Nanobody design against a DUF86 domain-containing protein

The target is a DUF86 domain-containing protein from Planctomycetota.

Target sequence: MNPEDQIRLRHMLDAAMEIQQYAQSSIRQDLNRDKKLVHSLVRLLEIIGKAASQTSKQLRDNVPSIPWPVLIGMRNRLIHAYFSINLDVVWSTSTEDIPPLIEELSKLFNKHYENNQ

Starting nanobody, numbered sequentially along the chain: EVQLVESGGGLVQPGGSLRLSCTASGMGFNIISMGWYRQAPGNQRELAATITGLRFPKYADSVKGRFTISRDKNTVYLQMNSLKPEDTAVYYCHLRLRNPGSIEEEYWGQGTQVTVSS

Modelled complex:
């Protein structure tokens, strides 16, 4: 695994873990009133999408268990017409998709340690 | 109104393959996940496979490596390879969605029989 891909994967994992922390202490209704929480989740989700877009094709081809095209399109999923945030998508992505993403990213770091010894 | 249209299933020999499909009809909702649960006679209904909005699959341990779930828009597919007699069950399509107003709902198909026997 090249160093640039390693950096991108770390950014994705760190952002995903922070999302999980925020989501675990929240309920869906909190997004209706807590703009800081919403902006934090959106920002972290966008960081994941941006980092995914910066990974090499070789990495993406070798790790098909991660849905790279969907992650790269993260911003489009979160924003409705006229730049409004889709709170339902923000919530479902943060609570349903982030835990399995963390699992897959964590597996890559275990493989990386083995290969690097 | 949300409706689930299931297809596939049937009788197959051990080692064979089947492909299930399920289409969710309706408008104005966000799909959280789609997939299949299965229930053999005398057993509780159990997860076989689900797939999320970002297309993350989750499989029961008993089917990992043999079943593949995929999704195209509102249709979910389950490719079942290397089928074993213990895969014999009714497979129920399962849909979790969120309506406007933050209401999460779930829907179940009528079930599709899969029978694996020699």
């Amino acid at each position: 695994m090249n160093p640039e891909d390693q950096i991108r994967l770390r950014h994705m994992l760190d952002a995903a873990m922070e999302i999980q922390q925020y989501a675990q202490s929240s309920i869906r209704q909190d997004l209706n009133r807590d703009k800081k929480l919403v902006h934090s989740l959106v920002r972290l989700l966008e960081i994941i999408g941006k980092a995914a877009s910066q990974t090499s094709k070789q990495l993406r081809d070798n790790v098909p268990s991660i849905p790279w095209p969907v992650l790269i399109g993260m911003r489009n999923r979160l924003i409705h017409a006229y730049f409004s945030i889709n709170l339902d998508v923000v919530w479902s992505t943060s609570t349903e998709d982030i835990p399995p993403l963390i699992e897959e990213l964590s597996k890559l770091f275990n493989k990386h340690y083995e290969n690097n010894q | 109104e949300v409706q689930l249209v299931e297809s596939g299933g049937g009788l197959v020999q051990p080692g064979g393959s089947l492909r299930l499909s399920c289409t969710a009809s309706g408008m104005g909702f966000n799909i959280i996940s789609m997939g299949w649960y299965r229930q053999a006679p005398g057993n509780q209904r159990e997860l076989a496979a689900t797939i999320t909005g970002l297309r993350f699959p989750k499989y029961a341990d008993s089917v990992k490596g043999r079943f593949t779930i995929s999704r195209d828009k509102n249709t979910v597919y389950l490719q079942m390879n290397s089928l074993k007699p213990e895969d014999t069950a009714v497979y129920y399509c399962h849909l979790r969605l969120r309506n406007p107003g933050s209401i999460e709902e779930e829907y179940w198909g009528q079930g599709t029989q899969v029978t694996v026997s020699s």

All structures and binding effects described here are computed predictions, not measurements.

1. Q: What happens when Pro100Leu and Ser102Ala are made together in the nanobody's CDR3? A: The calculation disfavors the pair, and the starting design remains the baseline. The binder's Pro100 only grazes target Asp88, while its Ser102 rests against target Arg28. The variant cannot be placed reliably on the target. Losing proline's rigidity or serine's hydroxyl could be responsible, but this step cannot separate the two.

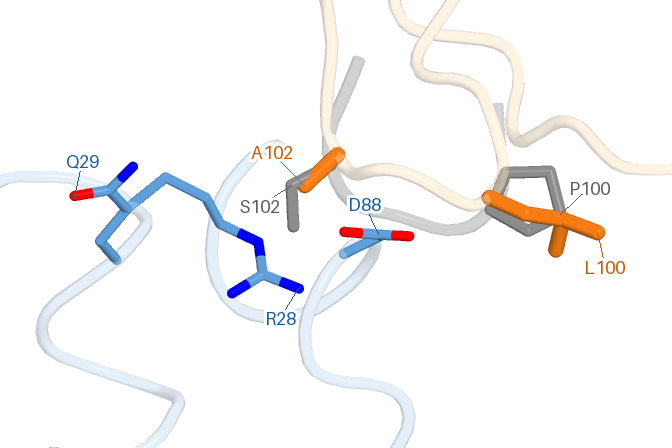
Pro100Leu and Ser102Ala near target Arg28, Gln29 and Asp88, with old side chains in gray, new ones in orange and target residues in blue. Each close-up shows one of several predicted models, with close polar atoms joined by dashes; a bond that most other predictions lack is treated as absent in the text.

2. Q: How does Gly53Arg, in CDR2, fare? A: The predicted effect is positive, and this variant becomes the baseline. Glycine, with no side chain, makes only faint contact with target Arg77 and Asp97. Arginine lies against target Val89, while the binder's neighboring Leu54 loses its contact with Arg77. The added surface against Val89 may outweigh that loss.

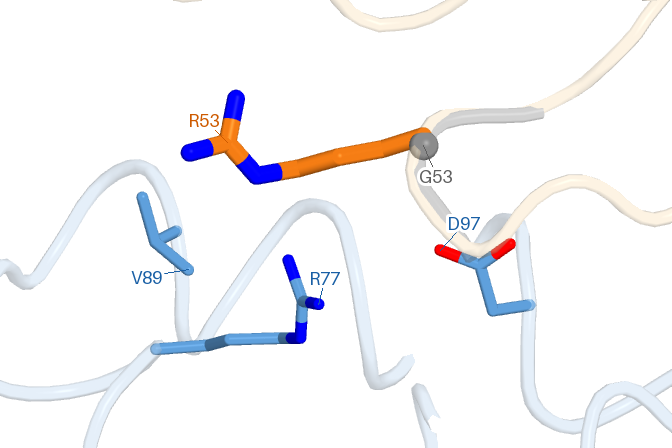
Gly53Arg with target Arg77, Val89 and Asp97.

3. Q: What comes of combining Arg96Leu and Ser102Thr in CDR3? A: The result is a much poorer predicted binder. In the baseline, the binder's Arg96 forms a salt bridge with target Glu96, and its Ser102 touches target Arg28 and hydrogen-bonds to target Gln29. No dependable binding mode emerges for the variant. Leucine cannot form a salt bridge, making it the natural suspect, though threonine's extra methyl group may also contribute.

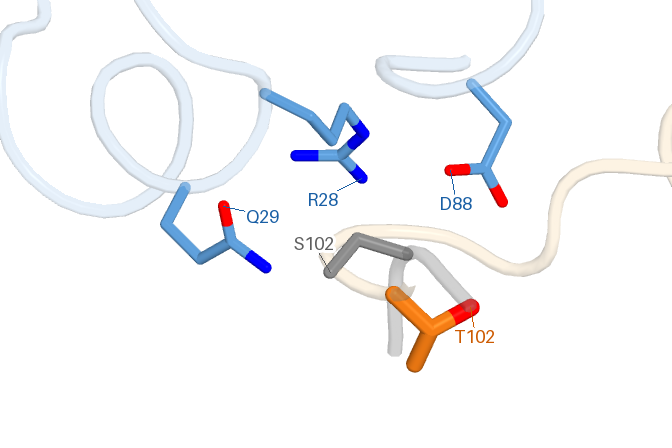
Ser102Thr overlaid on the baseline pose, with target Arg28, Gln29 and Asp88.

4. Q: What does the charge reversal Arg98Asp do in CDR3? A: It is strongly disfavored by the calculation. The binder's Arg98 sits near the like-charged target Arg28, but also lies against target Asp88. With aspartate, the position of the nanobody becomes uncertain. A short acidic side chain may give up that contact and repel Asp88, so an apparent charge conflict should be judged alongside the residue's other neighbors.

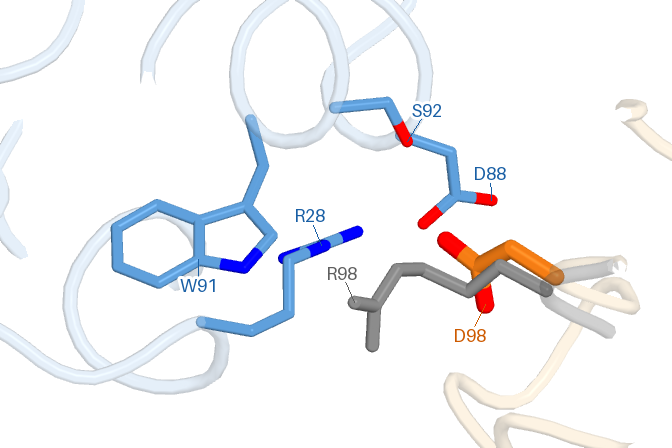
Arg98Asp overlaid on the baseline pose, with target Arg28, Asp88, Trp91 and Ser92.

5. Q: And Ile32Met in CDR1, together with Ser102Arg in CDR3? A: The predicted effect is negative, so the baseline stands. Methionine keeps isoleucine's contact with target Glu96 and also reaches target Ser92. The binder's Arg102 still touches target Arg28 but lacks serine's hydrogen bond to target Gln29. That loss, or the meeting of two positive side chains, may outweigh the added contact, although neither replacement is tested alone here.

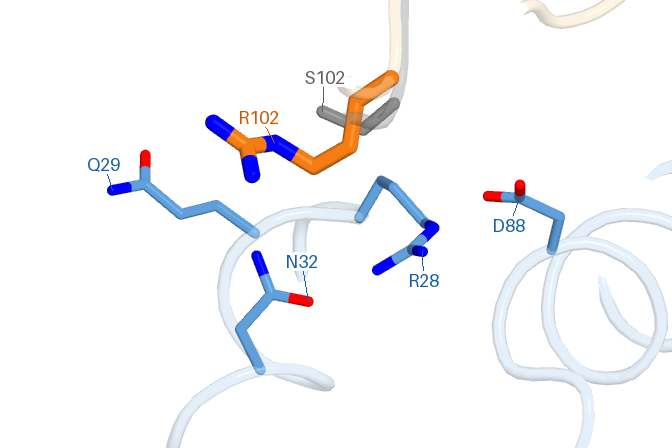
Ser102Arg with target Arg28, Gln29, Asn32 and Asp88.

6. Q: How does the design respond to Phe56Ile in CDR2? A: The calculation disfavors it by a wide margin. The binder's Phe56 lies across target Pro67, Asp97, Pro100 and Leu101, a largely nonpolar patch. Isoleucine is also hydrophobic, yet it yields no convincing complex. A smaller, branched side chain probably cannot cover this patch as the flat ring does.

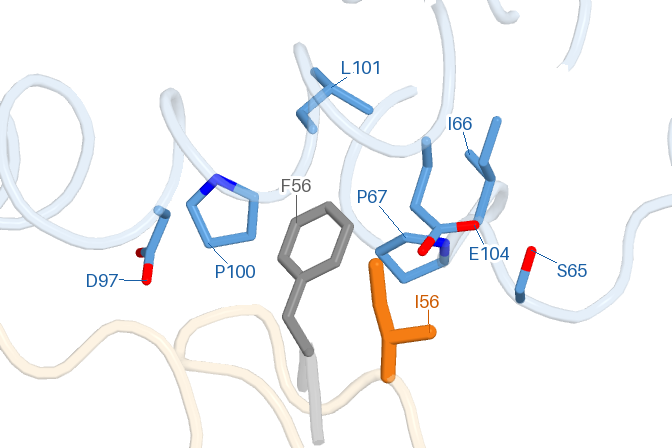
Phe56Ile with target residues including Pro67, Asp97, Pro100 and Leu101.

7. Q: What follows from Leu54Tyr and Phe56Trp, both in CDR2? A: The predicted effect is strongly negative. The binder's Leu54 nestles against target Val70, Thr93 and Asp97, and its backbone hydrogen-bonds to Asp97, while Phe56 covers the patch around target Pro67. With both enlarged, the model finds no clear placement. Crowding is a plausible cause, but it cannot be assigned to either ring.

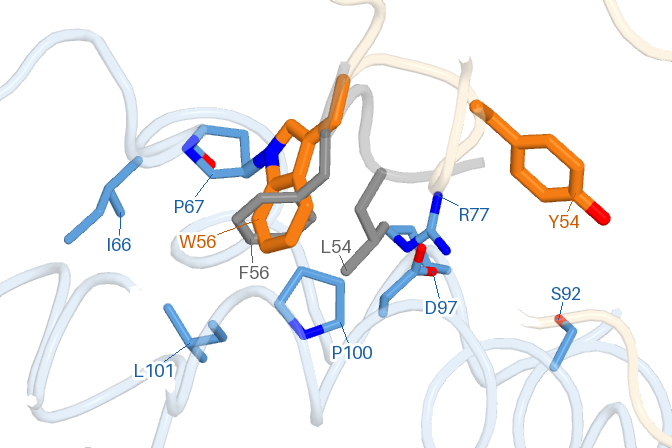
Leu54Tyr and Phe56Trp with target residues including Pro67, Arg77, Asp97, Pro100 and Leu101.

8. Q: What is the effect of Asn30Val in CDR1? A: It gives a better predicted binder and is carried forward with Gly53Arg. Asparagine touches target Asp88 and hydrogen-bonds to its backbone. Valine gives up the bond, stays against Asp88 and adds contact with target Val89. Nonpolar contact seems to be worth more here than a hydrogen bond for which water can compete.

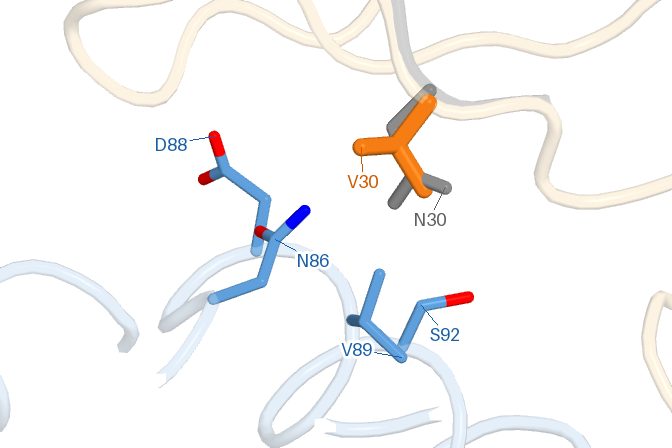
Asn30Val with target Asn86, Asp88, Val89 and Ser92.

9. Q: How do Arg55Leu in CDR2 and Gly101Arg in CDR3 fare together? A: The calculation strongly favors them, and both join the baseline. The binder's Arg55 touches target Val70 but sits near the positive target Arg77. Leucine keeps the Val70 contact without that repulsion. Gly101 only brushes target Gln29, and Arg101 has no consistent partner, yet the adjacent Ser102 now hydrogen-bonds to target Arg28 and Asp88 instead of simply leaning on Arg28. Charge relief and a resettled CDR3 may both help, but their shares are unknown.

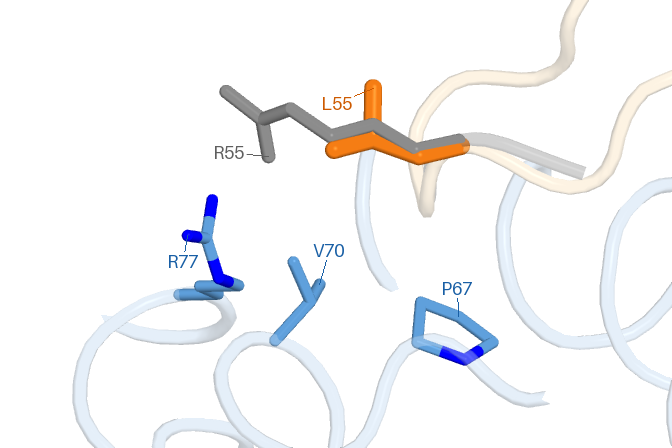
Arg55Leu with target Pro67, Val70 and Arg77.

10. Q: What does Ser102Arg do by itself on this baseline? A: It makes a far poorer predicted binder. The binder's Ser102 hydrogen-bonds to target Arg28 and Asp88. Arginine loses those bonds and presses against Arg28, bringing like charges together. The site appears to suit a small hydroxyl group, which can both donate and accept hydrogen bonds.

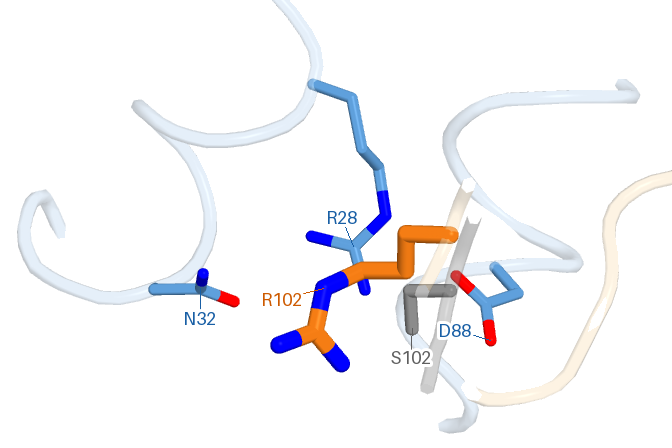
Ser102Arg with target Arg28, Asn32 and Asp88.

11. Q: What about Asn99Lys, also in CDR3? A: The predicted effect is large and negative. Asparagine hardly meets target Asp88, and lysine makes no lasting contact with the target. The changes appear elsewhere: the binder's Ser102 loses its hydrogen bonds to target Arg28 and Asp88, and the binder's Glu104 comes close to the like-charged target Glu96. This suggests that Asn99 helps hold the loop in shape despite its meager direct contact.

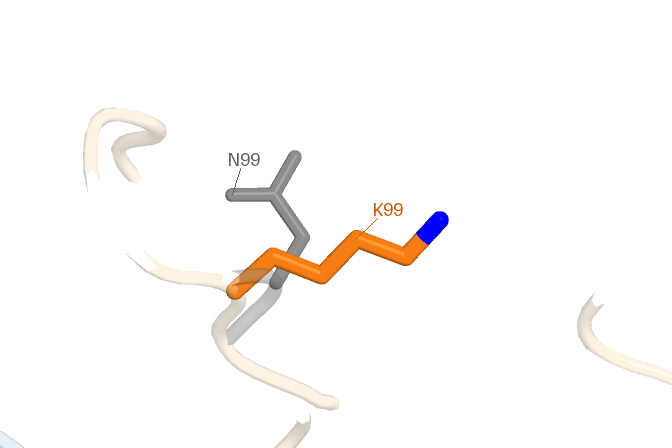
Asn99Lys, with no target residue near enough to be drawn.

12. Q: What happens with Leu54Arg and Leu55Trp in CDR2? A: The pair is heavily disfavored by the calculation. In this baseline, the binder's Leu54 touches target Met74 as well as Val70, Thr93 and Asp97, and Leu55 also rests on Val70. The variant has no well-defined position on the target. A charge in leucine's partly nonpolar site, or a bulky ring next door, could each upset the fit.

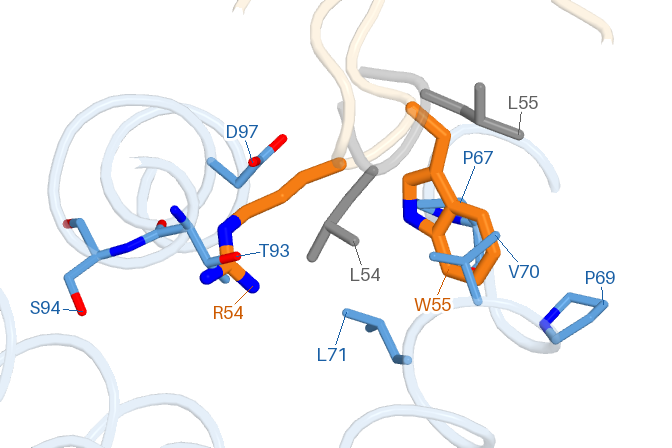
Leu54Arg and Leu55Trp overlaid on the baseline pose, with target residues including Val70, Leu71, Thr93 and Asp97.

13. Q: How does Phe56Tyr, which adds a single hydroxyl, compare with the baseline? A: It is a much poorer predicted binder. Tyrosine touches the same target residues as phenylalanine: Pro67, Asp97, Pro100 and Leu101. The contacts therefore do not explain the result. One possibility is that the hydroxyl is partly buried without a hydrogen-bonding partner.

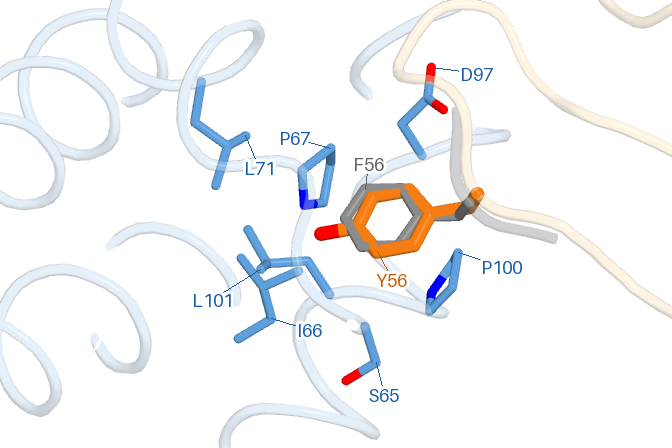
Phe56Tyr with target residues including Pro67, Leu71, Asp97, Pro100 and Leu101.

14. Q: What is the outcome of Phe56Asp in CDR2 with Ser102Tyr in CDR3? A: The predicted effect is sharply negative. The replacements remove both the ring that covers target Pro67, Pro100 and Leu101 and the serine that bonds to target Arg28 and Asp88. No trustworthy arrangement of the complex results. Aspartate may be repelled by target Asp97, and tyrosine may be too large for serine's place; either could suffice.

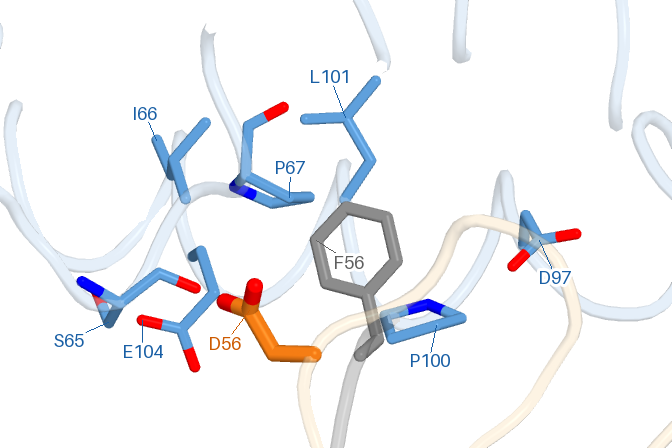
Phe56Asp overlaid on the baseline pose, with target residues including Pro67, Asp97, Pro100, Leu101 and Glu104.

15. Q: What does Leu54His do in CDR2? A: The calculation strongly disfavors it. Leucine fits among target Val70, Met74, Thr93 and Asp97, whereas the histidine variant cannot be docked with any certainty. A flat, polar ring is probably a poor match for this site in both shape and chemistry.

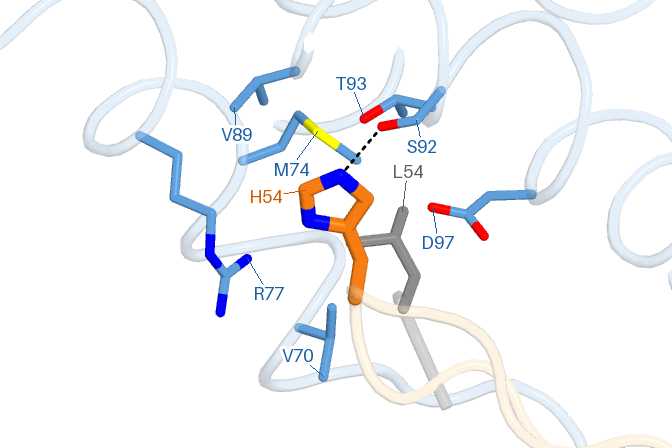
Leu54His with target residues including Val70, Met74, Thr93 and Asp97.

16. Q: And Leu54Ile, which exchanges leucine for its isomer? A: The predicted effect is again strongly negative. Isoleucine still touches target Val70 and Asp97, but loses target Met74, Thr93 and the backbone hydrogen bond to Asp97. Since size and hydrophobicity hardly change, shape is the likely cause. Branching next to the backbone may shorten the side chain's reach and shift the loop.

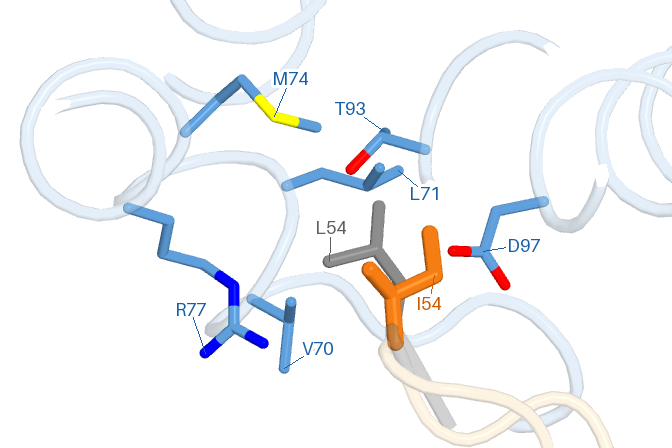
Leu54Ile with target residues including Val70, Met74, Thr93 and Asp97.

17. Q: How does Arg53Lys fare in CDR2? A: It yields a far poorer predicted binder. The binder's Arg53 lies against target Val89, and with lysine the model settles on no reliable complex. Both residues are long and positive, so those properties seem insufficient. Arginine's flat guanidinium group may matter, though the Val89 contact alone does not establish why.

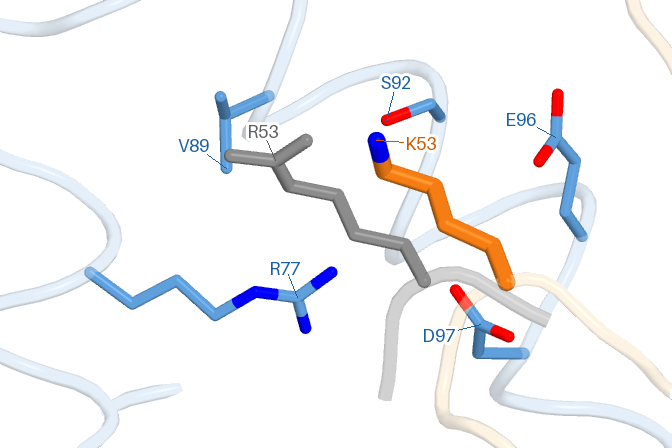
Arg53Lys with target Arg77, Val89, Ser92, Glu96 and Asp97.

18. Q: What is the effect of Ser102Lys in CDR3? A: It is strongly disfavored by the calculation, and the baseline stays. The binder's serine hydrogen-bonds to target Arg28 and Asp88, while the lysine variant leaves the binding mode unresolved. Lysine could in principle pair with Asp88, but, like arginine, it probably brings too much length and positive charge next to Arg28.

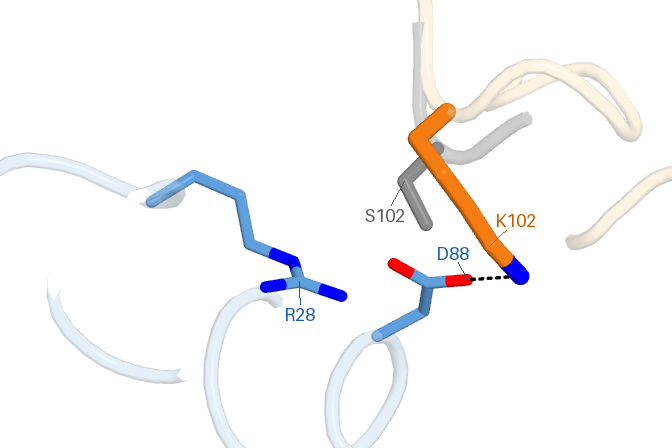
Ser102Lys with target Arg28 and Asp88.

The best design overall is the one reached in step 9, carrying Asn30Val, Gly53Arg, Arg55Leu and Gly101Arg. It is a far better predicted binder than the starting nanobody, and its interface is modelled with confidence.

Final sequence: EVQLVESGGGLVQPGGSLRLSCTASGMGFVIISMGWYRQAPGNQRELAATITRLLFPKYADSVKGRFTISRDKNTVYLQMNSLKPEDTAVYYCHLRLRNPRSIEEEYWGQGTQVTVSS

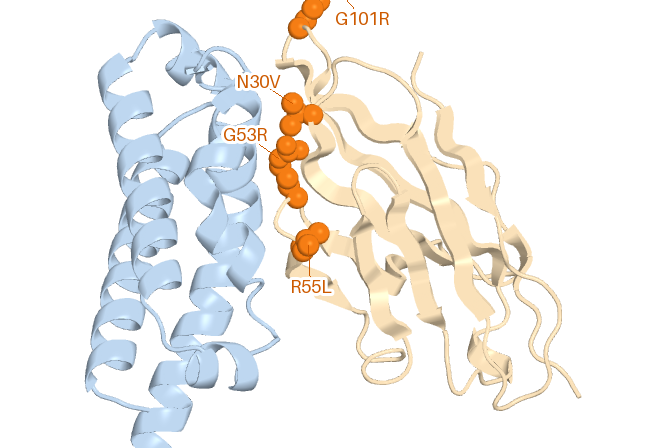
The final complex, with the target in pale blue, the binder in pale orange and the side chains that differ from the start as orange spheres.

So what does this target want from a binder? On its mostly helical binding surface, the predictions favor a closely fitted CDR2. Leu54 sits among target Val70, Met74, Thr93 and Asp97, and both its backbone and the binder's Thr52 hydrogen-bond to Asp97. Phe56 covers target Pro67, Pro100 and Leu101. Even the close relatives isoleucine at 54 and tyrosine at 56 are strongly disfavored. Target Val89 is best met by the binder's Val30 and Arg53, and lysine is no substitute for that arginine.

In CDR3, the predictions favor Arg98 against target Asp88, a small Ser102 bridging target Arg28 and Asp88, and Asn99 left in place, apparently to support the loop. The best design also keeps the binder's Arg96 salt-bridged to target Glu96, with Ile32 against the same residue, though neither is replaced alone. Leu55 and Arg101 are supported only as a pair.

The calculations argue against changing the shape or polarity of binder positions 54 and 56, placing an acid at 98, or putting lysine at 99 or a long positive side chain at 102. They favor added contact with Val89 and no positive charge at binder position 55, beside target Arg77, although that second preference remains an inference from a paired replacement.